Side-chain choices in a minibinder for the Obg OCT domain

The binder covers a largely nonpolar surface between a helix and a strand on the OCT domain of the GTPase Obg from Lactobacillus johnsonii, with acidic loop residues at its edges. It is a helical minibinder of 71 residues that meets this surface mainly through its first and third helices. All structures and changes in binding described here are computed predictions, not measurements.

Target sequence: YKKPEDEGFKVERTGEHSFVVTGNKLERLVQRTNLDHTDGIMLLARKLKRLGVDEALRENGAVTGDDVSIADFTFEFVD

Starting binder sequence: GLTPEEQTKFRKGMMYFIGILLAMGAERPEEPITLAEVEARLRRNAAKFASPELIDKIVAMGRKVYHLFTQ

Here is the predicted structure of the unmutated complex.
Amino acid sequence: YKKPEDEGFKVERTGEHSFVVTGNKLERLVQRTNLDHTDGIMLLARKLKRLGVDEALRENGAVTGDDVSIADFTFEFVD
Amino acid sequence: GLTPEEQTKFRKGMMYFIGILLAMGAERPEEPITLAEVEARLRRNAAKFASPELIDKIVAMGRKVYHLFTQ
């Protein structure tokens, strides 16, 4: 019996222009996703959108240009 | 294919692209992100770290995914 938040992810500010997103299933997904293929890119983008990662980052104050890290991968937040 | 160094750079380009895909999924009907704008952003970002040939590969993958994502 699990709460939705416990199965999802957490967003934490790590600096003035940086954030980290953590969550066991999400981190494993990012580490295992093959970004050399369209299917992998689509899967990761759709999963991150389904989970509301962009909305959570925005609610935590992220703006375009901020760094976001998930499972040792870093990307730039785009709004 | 790509060397390990090139593969790392390709993945960096794709992670940036995923940030764009997240923005495209938001409900913003007045300013949709076009394919042309996506390609331009991918090139500008990749130019910071990738060769012209690798930039072309990043953009080509972005174009393929854009069409699939917007269907």

Each variant makes one substitution in the current lead, the best binder so far.

Q: Binder Met15, in the first helix, rests against target Leu35, Phe73 and Phe75. What does Met15 to Asp do?

A: Predicted binding is much weaker, so Met15 stays. Asp lies along target Phe73, Thr74 and Phe75 but loses Leu35. Burying a charge beside aromatic rings is probably costly.

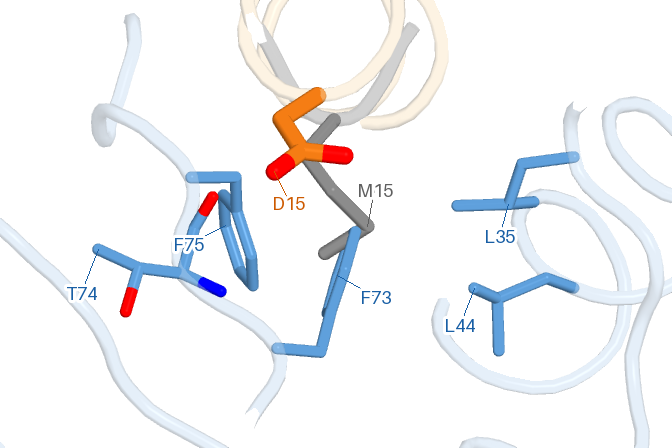
Met15 to Asp near target Leu35, Phe73 and Phe75, with the old side chain gray, the new one orange and target residues blue. The close-ups each come from a single predicted structure, whose polar contacts are dashed; the text counts only contacts that most of the models share.

Q: Binder Ile18 contacts Ile41, Leu44 and Ala45 on the target helix. How does Ile18 to Val fare?

A: Predicted binding is improved, and this variant becomes the current lead. Val keeps target Leu44 and Ala45 while giving up Ile41, and binder Met15 now reaches Leu44 too. A smaller side chain may let the helix settle more comfortably.

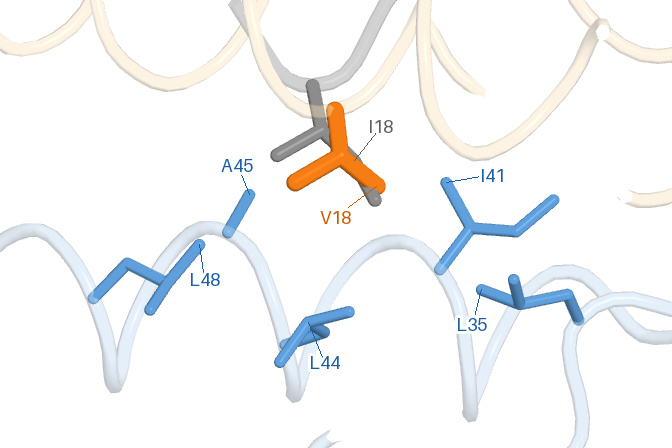
Ile18 to Val beside target Ile41, Leu44 and Ala45.

Q: Binder Val18 touches target Leu44 and Ala45. What follows from Val18 to Trp?

A: The modelled interaction gets far weaker, and Val18 is kept. Trp reaches target Leu44, Leu48 and Phe75 but leaves Ala45. With Val ahead of both Ile and Trp, room here seems limited.

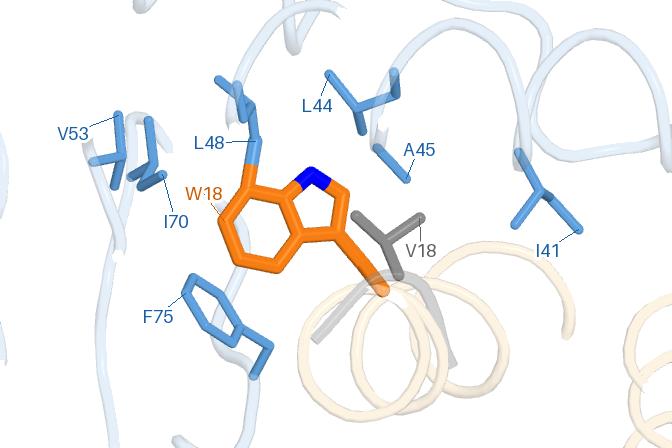
Val18 to Trp among target Leu44, Ala45, Leu48 and Phe75.

Q: Binder Phe17, in the first helix, leans on target Ile41. What is the effect of Phe17 to Arg?

A: The predicted effect is strongly negative, so the lead stands. The binder adopts a different placement, with Arg forming a salt bridge to target Asp67. A charge presumably suits the original nonpolar contact poorly.

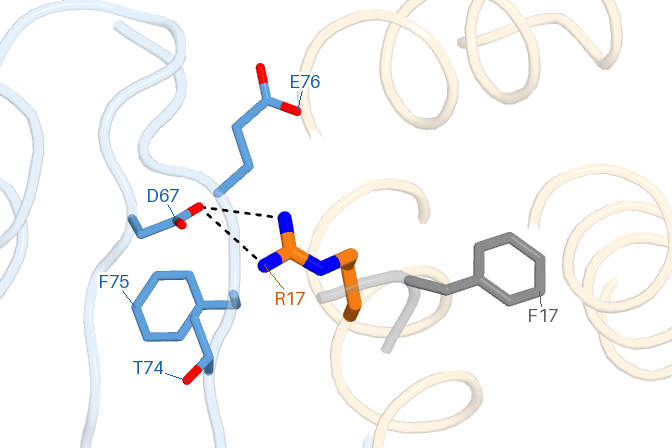
Phe17 to Arg near target Asp67, Thr74, Phe75 and Glu76, with the old binder overlaid on the new pose.

Q: Binder Phe10, earlier in that helix, only grazes target Leu35 and Asp36. What happens with Phe10 to Asp?

A: Predicted binding is greatly reduced, and Phe10 remains. The variant cannot be placed reliably on the target, so its contacts offer no explanation. Repulsion from target Asp36 or a less stable binder helix are possibilities.

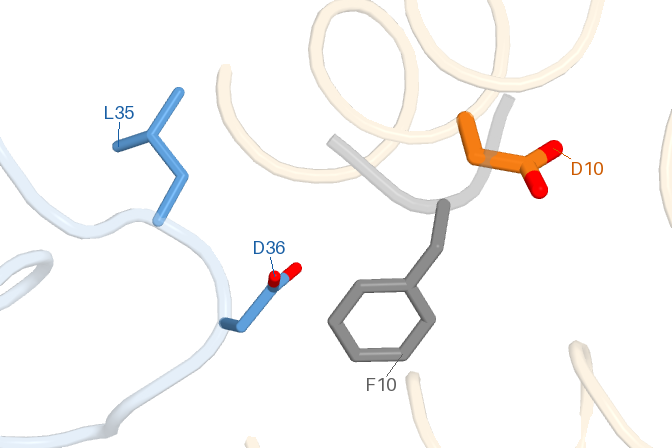
Phe10 to Asp with target Leu35 and Asp36.

Q: Binder Leu22, late in the first helix, meets target Leu48, Lys49 and Asp54. How does Leu22 to Tyr compare?

A: It underperforms in silico and is dropped. Tyr keeps those partners, adds target Val53 and Phe75, and hydrogen-bonds to Asp54 and the nearby backbone. However, binder Met61 loses target Thr38 and Ile41, suggesting that the larger, more polar residue disturbs the fit elsewhere.

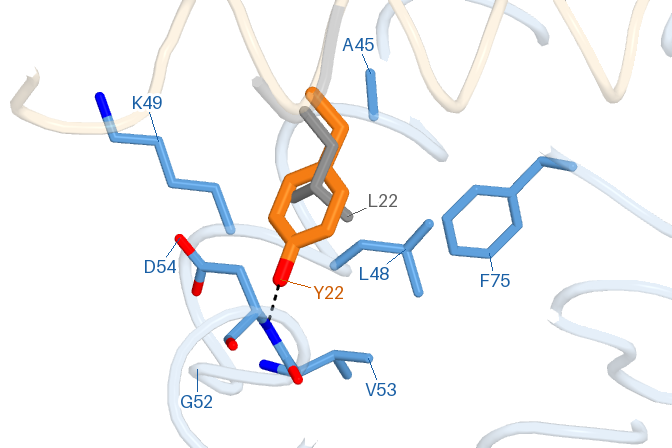
Leu22 to Tyr among target Leu48, Lys49, Val53 and Asp54.

Q: In the third helix, binder Leu68 touches target Thr38 and Met42. What does Leu68 to Ile do?

A: Predicted binding is essentially unchanged, and Leu68 stays. Ile touches the same residues, so the branching of this side chain appears to matter little.

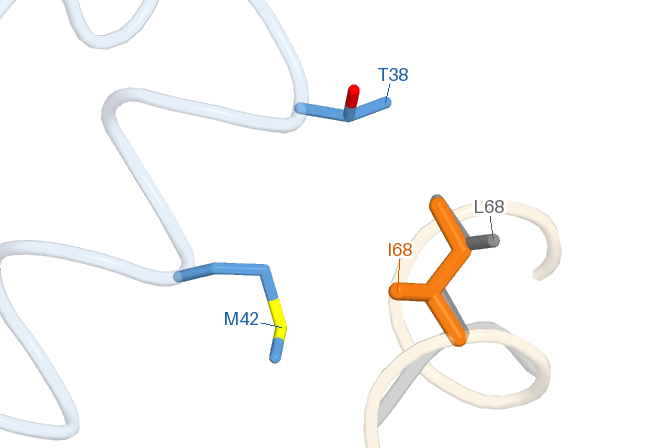
Leu68 to Ile beside target Thr38 and Met42.

Q: Next door, binder Phe69 brushes target Met42, Ala45 and Arg46. What about Phe69 to Tyr?

A: The predicted effect is about neutral, leaving the lead as it is. Tyr sits more fully against target Met42 and Arg46, while binder Gln7 loses its hydrogen bond to target Asp36. Either ring seems acceptable.

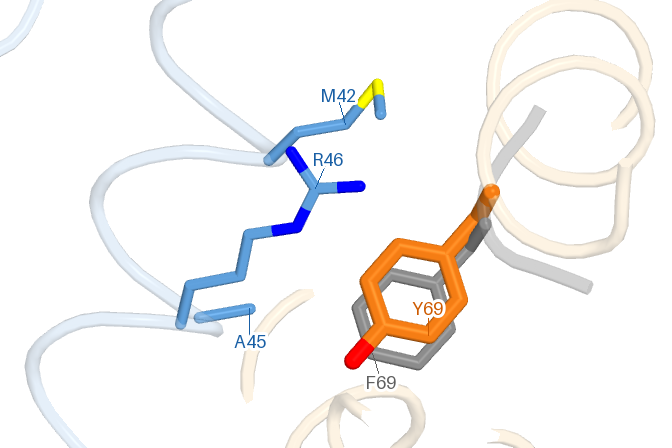
Phe69 to Tyr near target Met42, Ala45 and Arg46.

Q: Binder Ala23, in the first helix, contacts Val78 in the target's terminal loop. How does Ala23 to Trp fare?

A: Predicted binding is weaker, so Ala23 is retained. Trp touches target Asp79 as well as Val78. The contacts do not explain the decline, though the bulky ring may be awkward to accommodate.

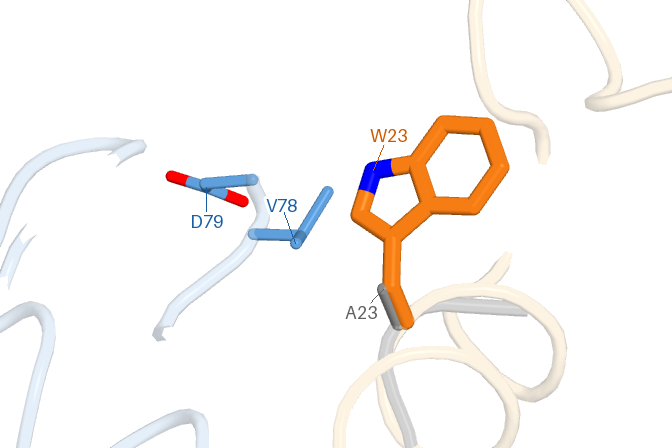
Ala23 to Trp beside target Val78 and Asp79.

Q: Binder Leu22 still lies against target Leu48, Lys49 and Asp54. What follows from Leu22 to Arg?

A: The modelled interaction gets much weaker, and Leu22 stays. Arg makes a salt bridge with target Asp54 and a hydrogen bond to the Val78 backbone, but abandons Leu48 and Lys49. As with Tyr, polar bonds apparently cannot replace the compact nonpolar fit of Leu.

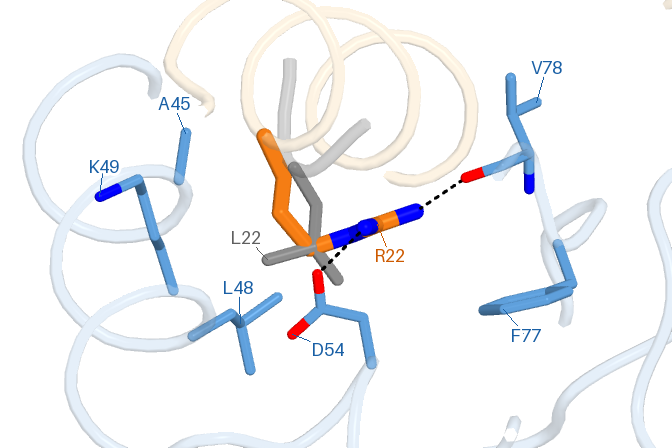
Leu22 to Arg among target Leu48, Lys49, Asp54 and Val78.

Q: Binder Gly25, at the end of the first helix, has only glancing contact with target Lys49. What does Gly25 to Met do?

A: Predicted binding is much stronger, making this the current lead. Met lies across target Ala45, Arg46 and Lys49. Binder Tyr16 also gains target Thr74 and Phe75, and binder Val18 gains target Ile41. Met probably covers surface that Gly left open, including the hydrocarbon stems of the charged residues, and may also steady the helix.

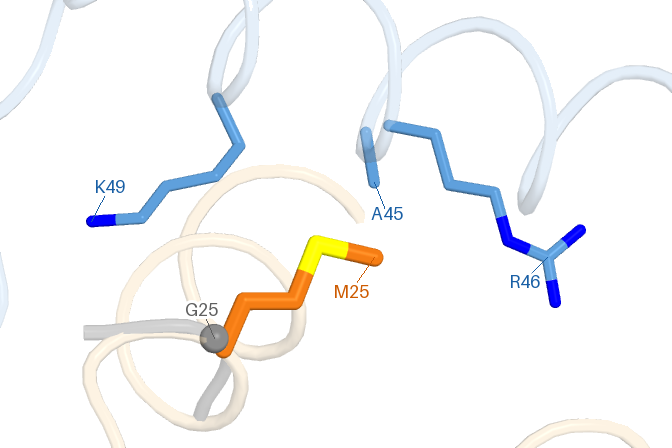
Gly25 to Met beside target Ala45, Arg46 and Lys49.

Q: Binder Phe17 rests on target Ile41. How does Phe17 to Leu compare?

A: It outperforms the current lead in silico and is carried forward. Leu keeps target Ile41, while binder Leu21 and Leu68 pick up target Met42 and binder Phe69 reaches target Arg46. Given the Arg result, this position seems to prefer a nonpolar residue small enough to let its neighbours close in.

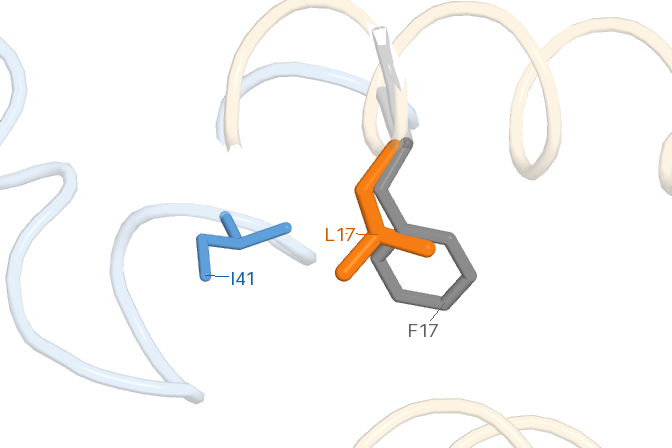
Phe17 to Leu next to target Ile41.

Q: Binder Tyr16 lies along the target strand at Thr74, Phe75 and Glu76. What happens with Tyr16 to Phe?

A: The modelled interaction stays about the same, and Tyr16 remains. Phe has the same partners, which suggests that the hydroxyl adds little.

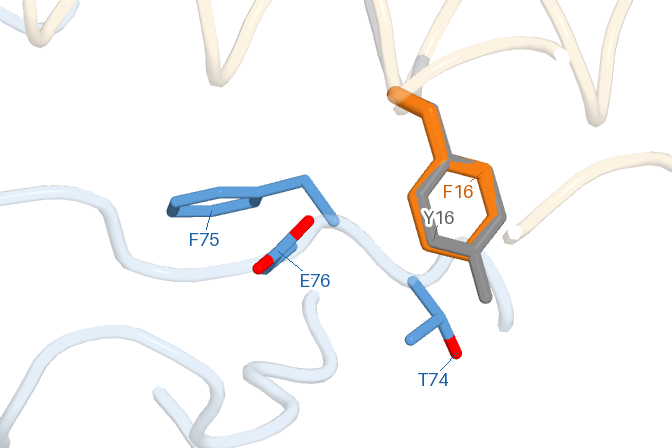
Tyr16 to Phe along target Thr74, Phe75 and Glu76.

Q: Binder Leu68 contacts target Thr38 and Met42 in this lead too. What is the effect of Leu68 to Glu?

A: Predicted binding is roughly unchanged, so the substitution is not adopted. Glu keeps both partners and hydrogen-bonds to target Thr38, but sits near the negative Asp39. These effects may cancel, or the position may simply be tolerant.

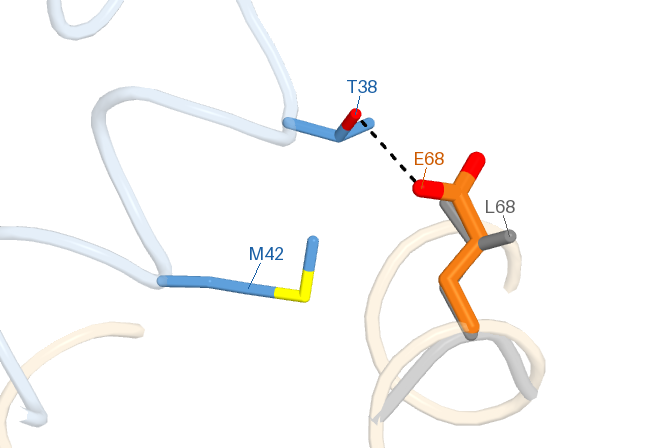
Leu68 to Glu beside target Thr38 and Met42.

Q: Binder Gln7, early in the first helix, hydrogen-bonds to target Asp36. How does Gln7 to Lys fare?

A: It performs on a par with the lead in silico, and Gln7 stays. Lys makes no lasting contact with the target, so the hydrogen bond is probably dispensable.

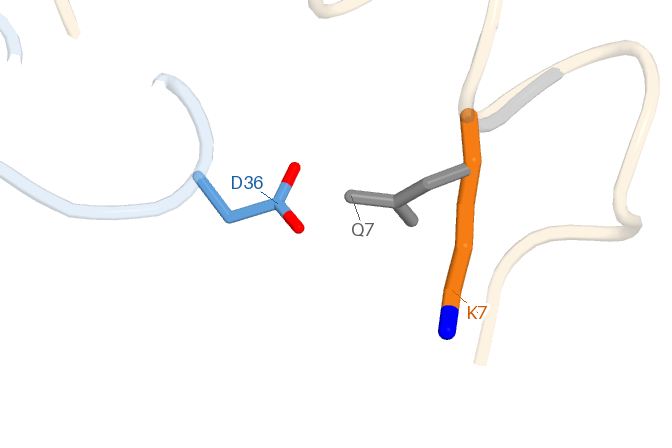
Gln7 to Lys near target Asp36.

Q: One turn along, binder Arg11 touches target Leu35 and forms a salt bridge with Asp36. What does Arg11 to Phe do?

A: Predicted binding is sharply reduced, and Arg11 is kept. Phe contacts target Leu35, Asp36 and Phe73 but cannot form the salt bridge. Binder Arg41 also loses target Glu76 and Val78. The lost charge pairs likely outweigh the added aromatic contact.

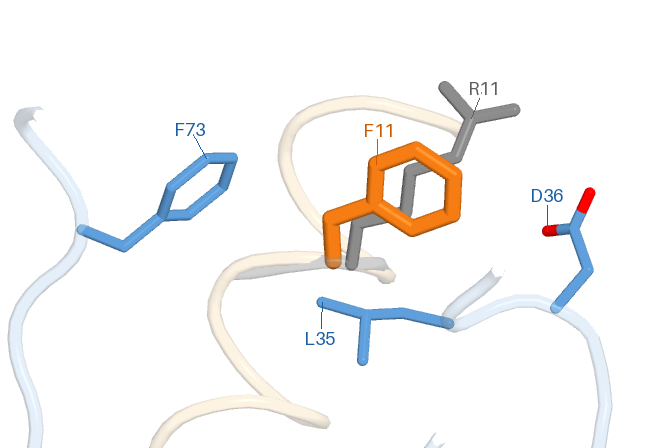
Arg11 to Phe among target Leu35, Asp36 and Phe73.

The best design overall combines Ile18 to Val, Gly25 to Met and Phe17 to Leu. Its predicted binding is much stronger than that of the starting binder, and its interface is modelled with confidence.

Final binder sequence: GLTPEEQTKFRKGMMYLVGILLAMMAERPEEPITLAEVEARLRRNAAKFASPELIDKIVAMGRKVYHLFTQ

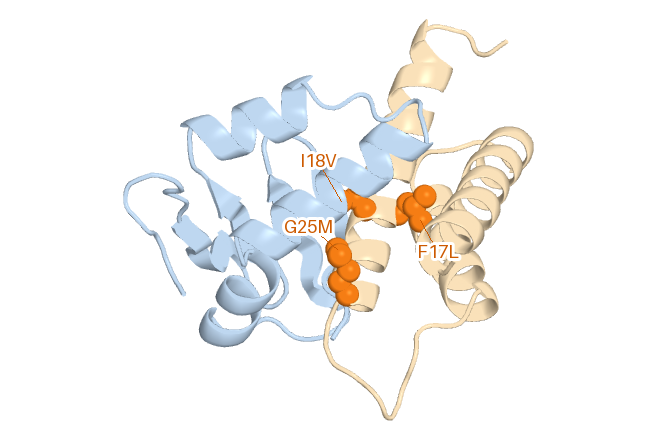
The final complex, with the target pale blue, the binder pale orange and side chains that differ from the start as orange spheres.

The predictions favor a mostly nonpolar first helix with carefully sized side chains. Against the target helix, that means binder Leu17 at target Ile41, a small Val18 at target Leu44 and Ala45, Leu22 at target Leu48, and a long Met25 across target Ala45, Arg46 and Lys49. Against the target strand, they favor binder Met15 and accept either Tyr or Phe at position 16. At the edges, binder Arg11 pairs with target Asp36, and binder Arg41 and Arg44 with target Glu76. The third helix covers target Thr38, Ile41 and Met42, and binder positions 7, 68 and 69 tolerate the substitutions tried.

The predictions disfavor Asp at binder positions 10 and 15, Arg at 17 and 22, bulky rings at 18, 22 and 23, and Phe in place of Arg11. On this surface, a new hydrogen bond or salt bridge is not expected to make up for a disturbed nonpolar fit.